# Antibody mutations against an ATP-binding protein from Corynebacterium durum

The target was an ATP-binding protein from Corynebacterium durum.

Target sequence: MIGENPIIVVDLKEKSMDIRIGFVDSGRELAITGVERVSGVSVSQQSEAVALIDGAMENDAAVVEFTDNKGRRYLVRSKQIAFVEVDNDTPRTVGFAG

Starting antibody Fv, numbered sequentially along each chain: VH: EVQLVESGGGLVQPGGSLRLSCAASEFPIKFRNLSWVRQAPGKGLEWVSVIEFRDDTYYADSVKGRFTISRDNSKNTLYLQMNSLRAEDTGVYYCARNKGKRFAYWGQGTLVTVSS VL: DIQMTQSPSSLSASVGDRVTITCQASQDIGGYLNWYQQKPGKAPKLLIFDATRLQTGVPSRFSASGSGTDFTFTISSLQPEDIATYYCHQGDSLPTTFGQGTRLEIK

Here is the predicted structure of the unmutated complex.
């Protein structure tokens, strides 16, 4: 009789950098899932994305461009951004009971 | 508060090299526009170089090919490598944090003297 | 390159006087014009940006106007602490350039 250890059910989704943009003078928001690039720069950590967006806005970039993991490109006018929210990474949990 | 502190200035002979440092505190330098601006003794201000938030670099014609702007994000420090120095490079060198194309924050400067 | 010409090169005025400094760009720079104050032995300090906008913490006696090629900087009532050299600076295009400066003294 071979015994088996219980298997912990885990969410196997990869980390996803999700970005939500609110616009001035509008109640509309843009939600972008799986962002991989901001203004041509690969971003792997949410802190990098935050710093890059802040730097672009501080320096009056006309457009901030977001590229998602499907290659879709979102061009957003910097002057129209009221806020940017960068969501937490979706954690990857992989484990076996021993 | 935002602080910028330059160092590495000194006396150097023509044709020599110096590396200036600008240590930043209270903000990370990654993805910022940062500049060097210099001032010859008794003279006005002259922009030298900028590193932009995506790491594109630009130089005044008078220093192009001789000076290199760079940053080390792990040390939160901006650099100016100055090669083939000339007497006309003498001056106080300021680092600055840009907001757009204006210089919103300045260090106190470091003196570079290029003299035989 | 855009040349920035300030007038006058130096200026002497009494406390309470209205002081005006002008700056002319060699080509149209829109509103991308900044003003800095530099006291002896100190780094420059941004006073006004985008031609007319007062930097946070700068006293309201400082103001500026202009667009295109002609710009004016004004101190409405000169104070003793305003002794400095003032620079205009264009942010329209690289190389970004400064005027030659205006040295302001109190009589």
């Amino acid at each position: 009789m071979i015994g088996e250890n219980p298997i912990i059910v885990v969410d196997l989704k990869e980390k996803s950098m999700d970005i939500r943009i609110g616009f001035v003078d509008s109640g509309r928001e843009l939600a972008i899932t799986g962002v991989e690039r901001v203004s041509g720069v690969s971003v792997s950590q949410q802190s990098e994305a935050v710093a890059l967006i802040d730097g672009a806005m501080e320096n009056d970039a006309a457009v901030v461009e977001f590229t998602d993991n499907k290659g879709r490109r979102y061009l957003v006018r910097s002057k129209q951004i009221a806020f940017v929210e960068v969501d937490n990474d979706t954690p990857r949990t992989v484990g076996f009971a021993g | 508060e935002v602080q910028l502190v330059e160092s590495g200035g000194g006396l150097v002979q023509p044709g020599g090299s110096l590396r200036l440092s600008c240590a930043a505190s209270e903000f990370p330098i990654k993805f910022r526009n940062l500049s060097w601006v210099r001032q010859a003794p008794g003279k006005g201000l002259e922009w030298v170089s900028v590193i932009e938030f995506r790491d594109d670099t630009y130089y005044a014609d008078s220093v192009k090919g001789r000076f290199t702007i760079s940053r080390d994000n792990s040390k939160n420090t901006l650099y100016l490598q100055m090669n083939s120095l000339r007497a006309e490079d003498t001056g106080v060198y300021y680092c600055a944090r840009n907001k757009g194309k204006r210089f919103a924050y300045w260090g106190q400067g470091t003196l570079v003297t290029v003299s035989s | 390159d855009i040349q920035m010409t300030q007038s006058p090169s130096s200026l002497s005025a009494s406390v309470g006087d209205r002081v005006t400094i002008t700056c002319q760009a060699s080509q149209d720079i829109g509103g991308y014009l900044n003003w800095y104050q530099q006291k002896p032995g100190k780094a420059p300090k941004l006073l006004i940006f985008d031609a007319t906008r007062l930097q946070t913490g700068v006293p309201s006696r400082f103001s500026a106007s202009g667009s295109g090629t002609d710009f004016t900087f004004t101190i409405s009532s000169l104070q003793p602490e305003d002794i400095a050299t003032y620079y205009c600076h264009q942010g329209d295009s690289l190389p970004t350039t400064f005027g030659q400066g205006t040295r302001l003294e109190i009589k």

All structures and binding effects described here were inferred by computation, not observed in experiments.

## Heavy-chain F31E

F31E, in CDR-H1, was expected to weaken binding greatly. Heavy-chain F31 had rested against target V41, E48, A51 and L52, whereas the glutamate variant could not be placed reliably. A negative charge probably suited neither this largely nonpolar patch nor the acidic E48.

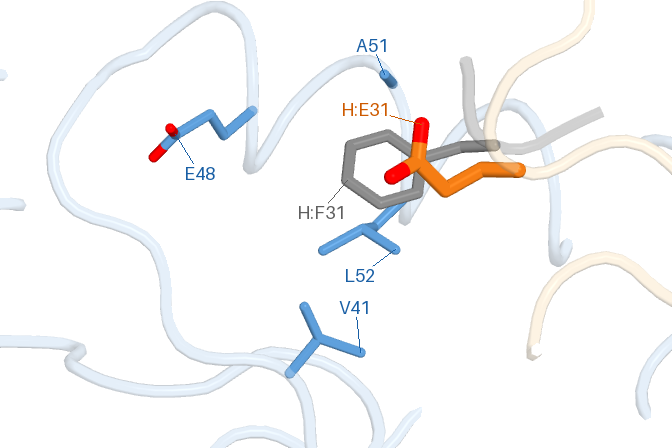
Heavy-chain F31E beside target V41, E48, A51 and L52, with the old side chain gray, the new one orange and the target's residues blue. These views use one predicted model apiece and draw its polar contacts as dashes; the text counts only contacts that most of the models share.

## Heavy-chain K99F

With K99F, in CDR-H3, the predicted interaction lost strength against the parent, the best design so far. The lysine had lain against target E58, and the variant's position was uncertain. Phenylalanine may have cost a useful positive charge near that acid.

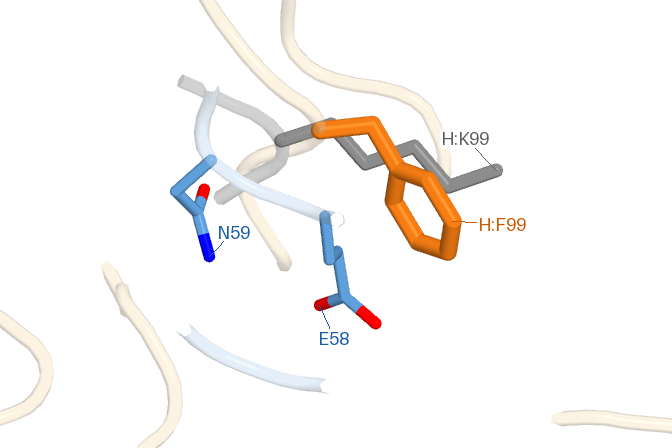
Heavy-chain K99F with target E58 and N59.

## Heavy-chain G100Q

G100Q, also in CDR-H3, strongly disfavored predicted binding. The glycine's backbone had hydrogen-bonded to the backbone of target E58 and to N59. No dependable binding mode emerged with glutamine, suggesting that this close approach relied on glycine's small size or flexibility.

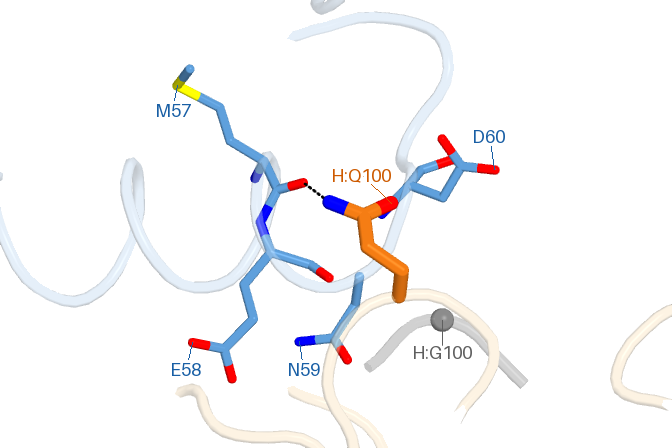
Heavy-chain G100Q with target M57, E58, N59 and D60.

## Heavy-chain R54L

Carrying R54L, in CDR-H2, the modelled complex appeared far more stable, and this variant became the parent. Arginine had contacted the target loop residues S39 and V41 and hydrogen-bonded to the S39 backbone. Leucine only grazed these residues and L52, while heavy-chain F53 gained contact with target A61. Such light contacts did not explain so large a gain, although leucine may have been easier to accommodate than a charge beside nonpolar residues.

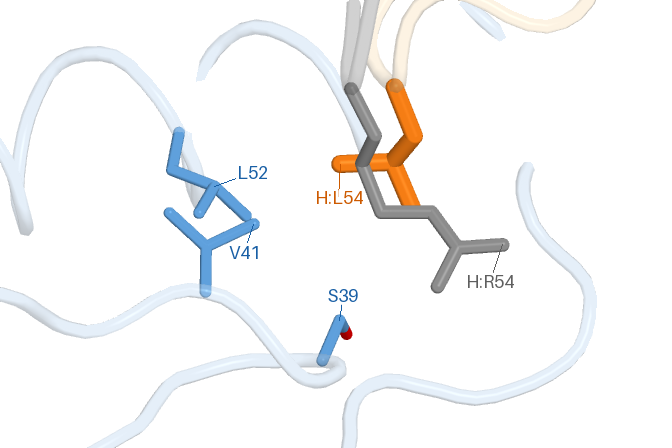
Heavy-chain R54L with target S39, V41 and L52.

## Heavy-chain R32Y

R32Y, in CDR-H1, was expected to weaken binding sharply. Arginine had formed salt bridges with D54 and E58, which lie about a turn apart on a target helix. Neutral tyrosine could not replace that charge pairing, a likely reason why the variant found no convincing pose.

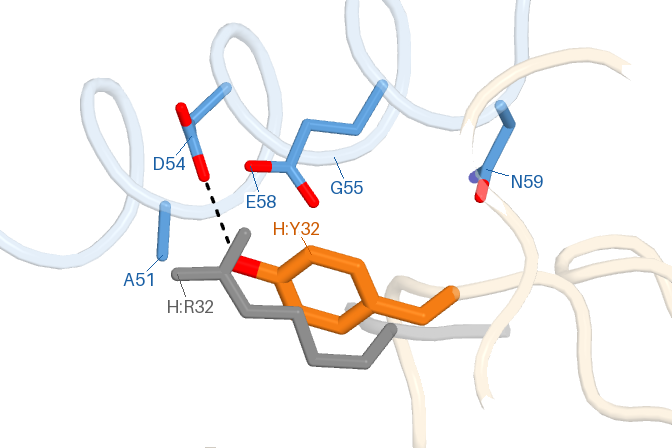
Heavy-chain R32Y with target A51, D54, G55, E58 and N59.

## Heavy-chain R97I and G100L

Combining R97I and G100L in CDR-H3 cost the predicted interaction much of the parent's strength. Heavy-chain R97 had made a salt bridge to target E58, and heavy-chain G100 had supplied backbone hydrogen bonds. The variant could not be positioned with confidence, and either mutation might have been responsible.

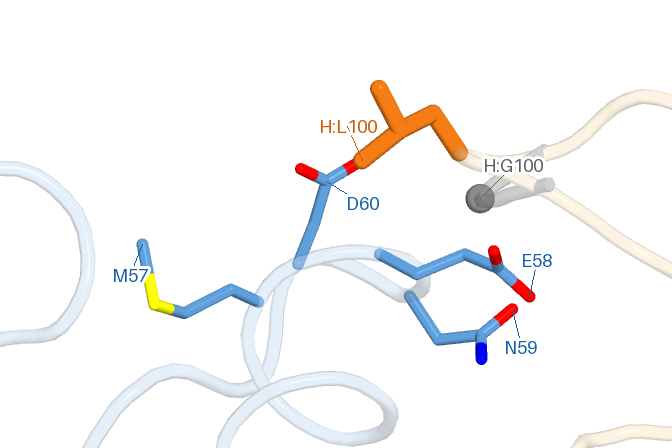
Heavy-chain G100L, with the variant laid onto the parent's pose, near target M57, E58, N59 and D60.

## Heavy-chain F31P

F31P heavily disfavored binding in the prediction. The parent's phenylalanine covered target V41, A51 and L52, but the proline variant had no trustworthy placement. Proline offers much less surface and restricts the backbone, so it may have both uncovered the patch and distorted CDR-H1.

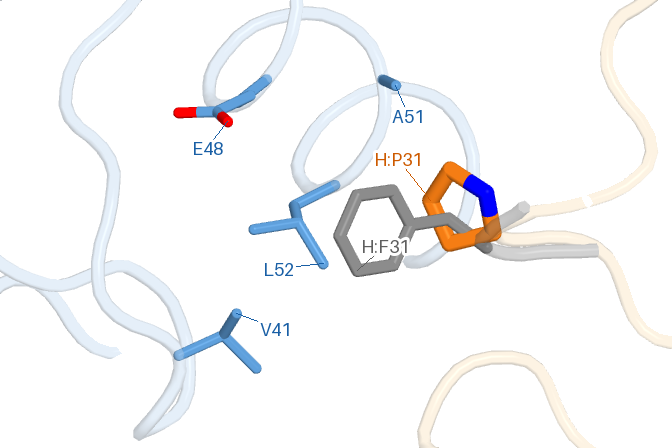
Heavy-chain F31P with target V41, E48, A51 and L52.

## Heavy-chain F31Y and R32H

With F31Y and R32H, the computed complex appeared far less stable than the parent. The original residues had provided nonpolar packing and the salt bridges to target D54 and E58, and the new arrangement was unresolved. Histidine, shorter than arginine and mostly uncharged, was a plausible cause, but this step could not separate the mutations.

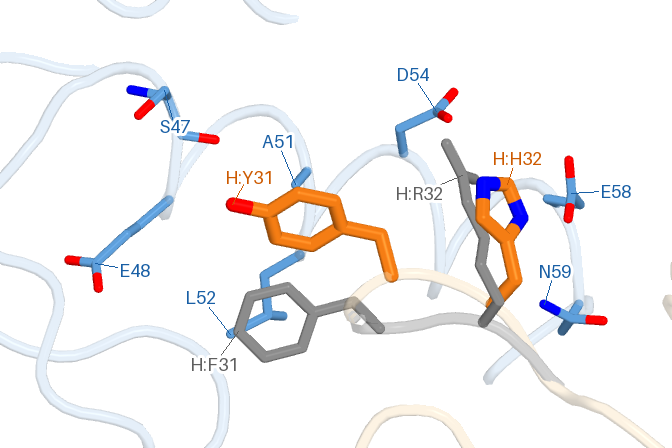
Heavy-chain F31Y and R32H, with the variant laid onto the parent's pose, near target E48, A51, L52, D54 and E58.

## Heavy-chain R32V and F53M

R32V with F53M was expected to reduce binding severely. Valine removed the charge facing target D54 and E58, while flexible methionine replaced a CDR-H2 ring that had lain over target L52, G55, A56 and A61. No reliable pose was obtained, and methionine's own effect remained unknown.

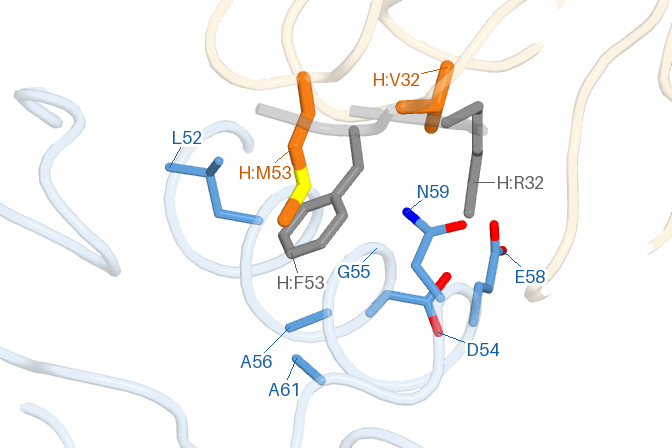
Heavy-chain R32V and F53M with target L52, D54, G55, A56, E58, N59 and A61.

## Heavy-chain F31V

The predicted interaction of the F31V variant fell far below the parent's strength. Its placement was doubtful even though the side chain stayed nonpolar. Valine was probably too short to cover target V41, A51 and L52 as the aromatic ring had.

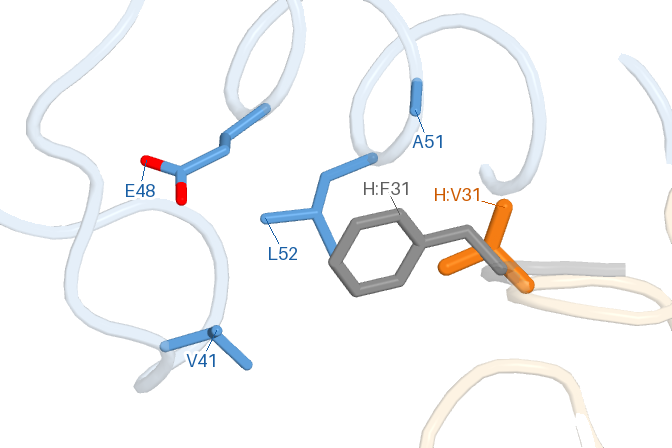
Heavy-chain F31V with target V41, E48, A51 and L52.

## Heavy-chain N33T and F53Y

N33T and F53Y together favored predicted binding, and both were carried forward. In CDR-H1, threonine hydrogen-bonded to target N59, which asparagine had merely touched. The ring at heavy-chain position 53 stayed on target G55 and A56 but exchanged L52 and A61 for N59. Better engagement of N59 may have explained the gain, which could not be assigned to either mutation alone.

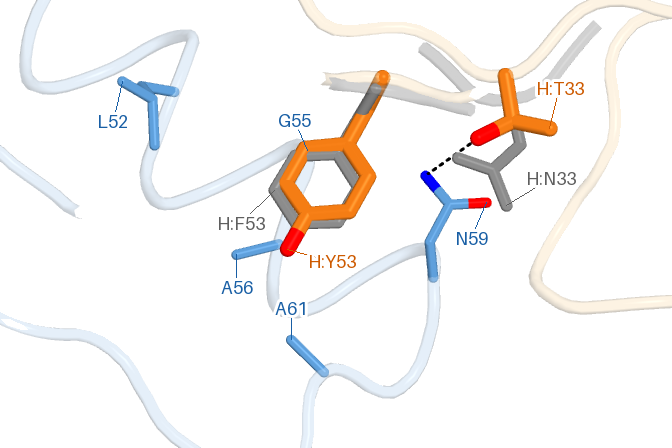
Heavy-chain N33T and F53Y with target L52, G55, A56, N59 and A61.

## Heavy-chain R32S

Carrying R32S, the modelled complex appeared much less stable than the new parent. Serine made no lasting target contact in place of the salt bridges to D54 and E58. Heavy-chain L54 also left target L52, and heavy-chain G100 lost its hydrogen bond to target N59, suggesting that the arginine helped seat the other loops.

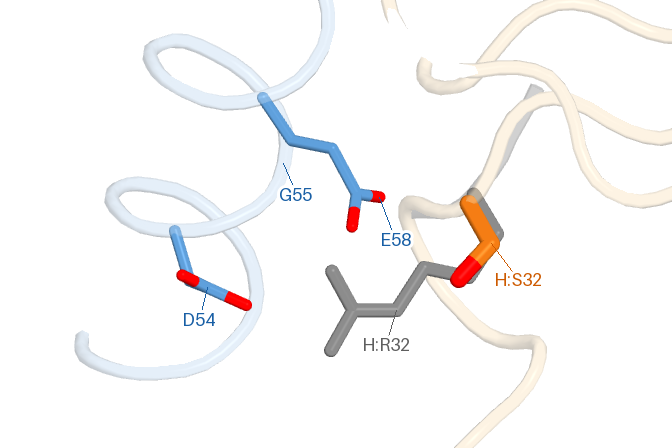
Heavy-chain R32S with target D54, G55 and E58.

## Heavy-chain T33D

T33D was expected to weaken binding. Aspartate touched target N59 without threonine's hydrogen bond, while heavy-chain Y53 and L54 lost contact with target N59 and L52, respectively. Unlike threonine, charged aspartate cannot donate a side-chain hydrogen bond, and the acidic surface nearby may have repelled it.

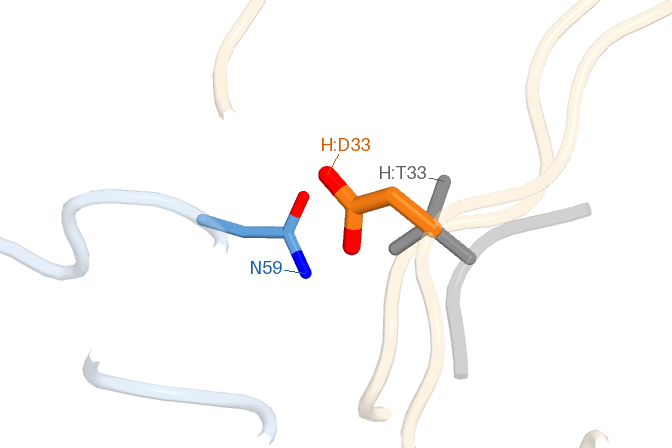
Heavy-chain T33D with target N59.

## Heavy-chain K30D and T33N

With K30D and T33N, both in CDR-H1, the computed interaction lost strength against the parent. Lysine's salt bridge to target E48 disappeared, and aspartate found no steady partner. Asparagine touched target N59 without hydrogen-bonding, and heavy-chain Y53 shifted from N59 to target A61. Either lost polar interaction could have contributed.

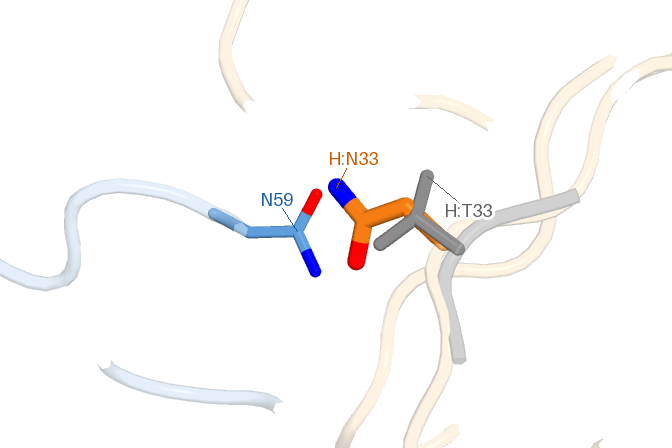
Heavy-chain T33N with target N59.

## Heavy-chain F31L and Y53E

F31L with Y53E strongly disfavored predicted binding. The step removed the ring over target V41, A51 and L52 and the ring over G55, A56 and N59, leaving no credible pose. Leucine offered less surface and glutamate brought charge to a neutral patch, but their effects were inseparable.

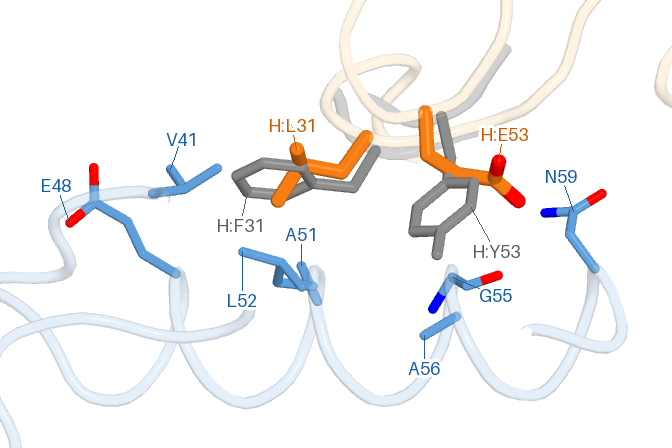
Heavy-chain F31L and Y53E, with the variant laid onto the parent's pose, near target V41, A51, L52, G55, A56 and N59.

## Heavy-chain R32A and G100F

Carrying R32A and G100F, the predicted complex appeared far less stable than the parent. Alanine had no persistent target contact. Phenylalanine lay against target M57 and E58, keeping the backbone hydrogen bond to E58 but not the bond to N59. Heavy-chain K99 gained a salt bridge to target E58, heavy-chain E52 and K101 reached target N59 and D60, respectively, and heavy-chain L54 left target L52. The added contacts apparently could not offset the losses, notably the arginine's salt bridges.

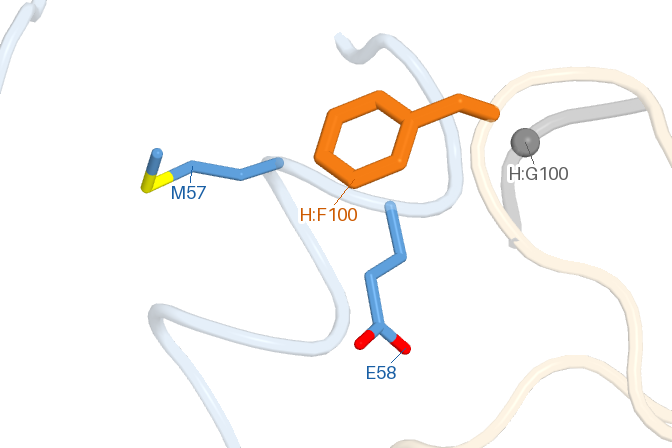
Heavy-chain G100F, with the old binder laid onto the new pose, near target M57 and E58.

## Heavy-chain F31Y

F31Y alone was expected to improve binding and was retained. Tyrosine kept the ring on target A51 and L52, gave up V41, and both packed against and hydrogen-bonded to E48. Heavy-chain T33 added packing on target N59 and heavy-chain Y53 reached target A61, although heavy-chain G100 lost its bond to N59. The hydroxyl seemed to suit the polar edge of this patch, which pointed to R32H as the cause of the earlier paired loss.

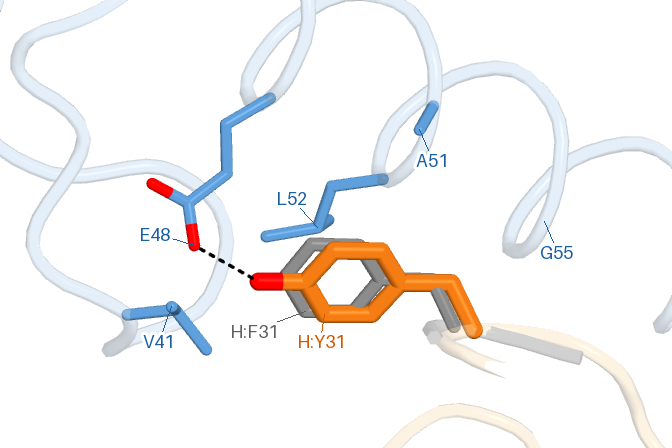
Heavy-chain F31Y with target V41, E48, A51, L52 and G55.

## The resulting design and the target's preferences

The best design carried heavy-chain F31Y, N33T, F53Y and R54L. It was predicted to bind far better than the starting antibody, with a confidently modelled interface.

Final sequence: VH: EVQLVESGGGLVQPGGSLRLSCAASEFPIKYRTLSWVRQAPGKGLEWVSVIEYLDDTYYADSVKGRFTISRDNSKNTLYLQMNSLRAEDTGVYYCARNKGKRFAYWGQGTLVTVSS VL: DIQMTQSPSSLSASVGDRVTITCQASQDIGGYLNWYQQKPGKAPKLLIFDATRLQTGVPSRFSASGSGTDFTFTISSLQPEDIATYYCHQGDSLPTTFGQGTRLEIK

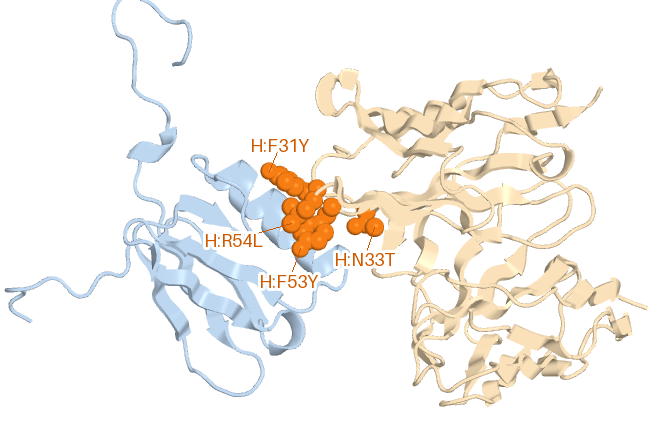
The whole final complex, with the target pale blue, the binder pale orange and the side chains that differ from the start as orange spheres.

The predictions favored positive charges facing the acidic residues of the target's helical surface. Heavy-chain R32 paired with target D54 and E58, and every variant lacking it fared far worse. Heavy-chain K99 also lay against E58. Heavy-chain R97 and K30 paired with target E58 and E48, respectively, though neither was mutated alone.

Over target A51 and L52, the predictions favored an aromatic ring at heavy-chain position 31, preferably tyrosine, whose hydroxyl could bond to E48. Heavy-chain Y53 over target G55 and A56 and heavy-chain T33 bonding to target N59 were favored as a pair. Leucine was preferred to arginine at heavy-chain position 54, beside target L52, and glycine appeared best at position 100, against the backbone of target E58. Light-chain Y32 hydrogen-bonded to target K79, but its importance was untested.

The changes to avoid, by these predictions, were introducing acidic side chains into CDR-H1, removing the positive charges near target D54 and E58, shrinking the ring at heavy-chain position 31 and enlarging heavy-chain G100.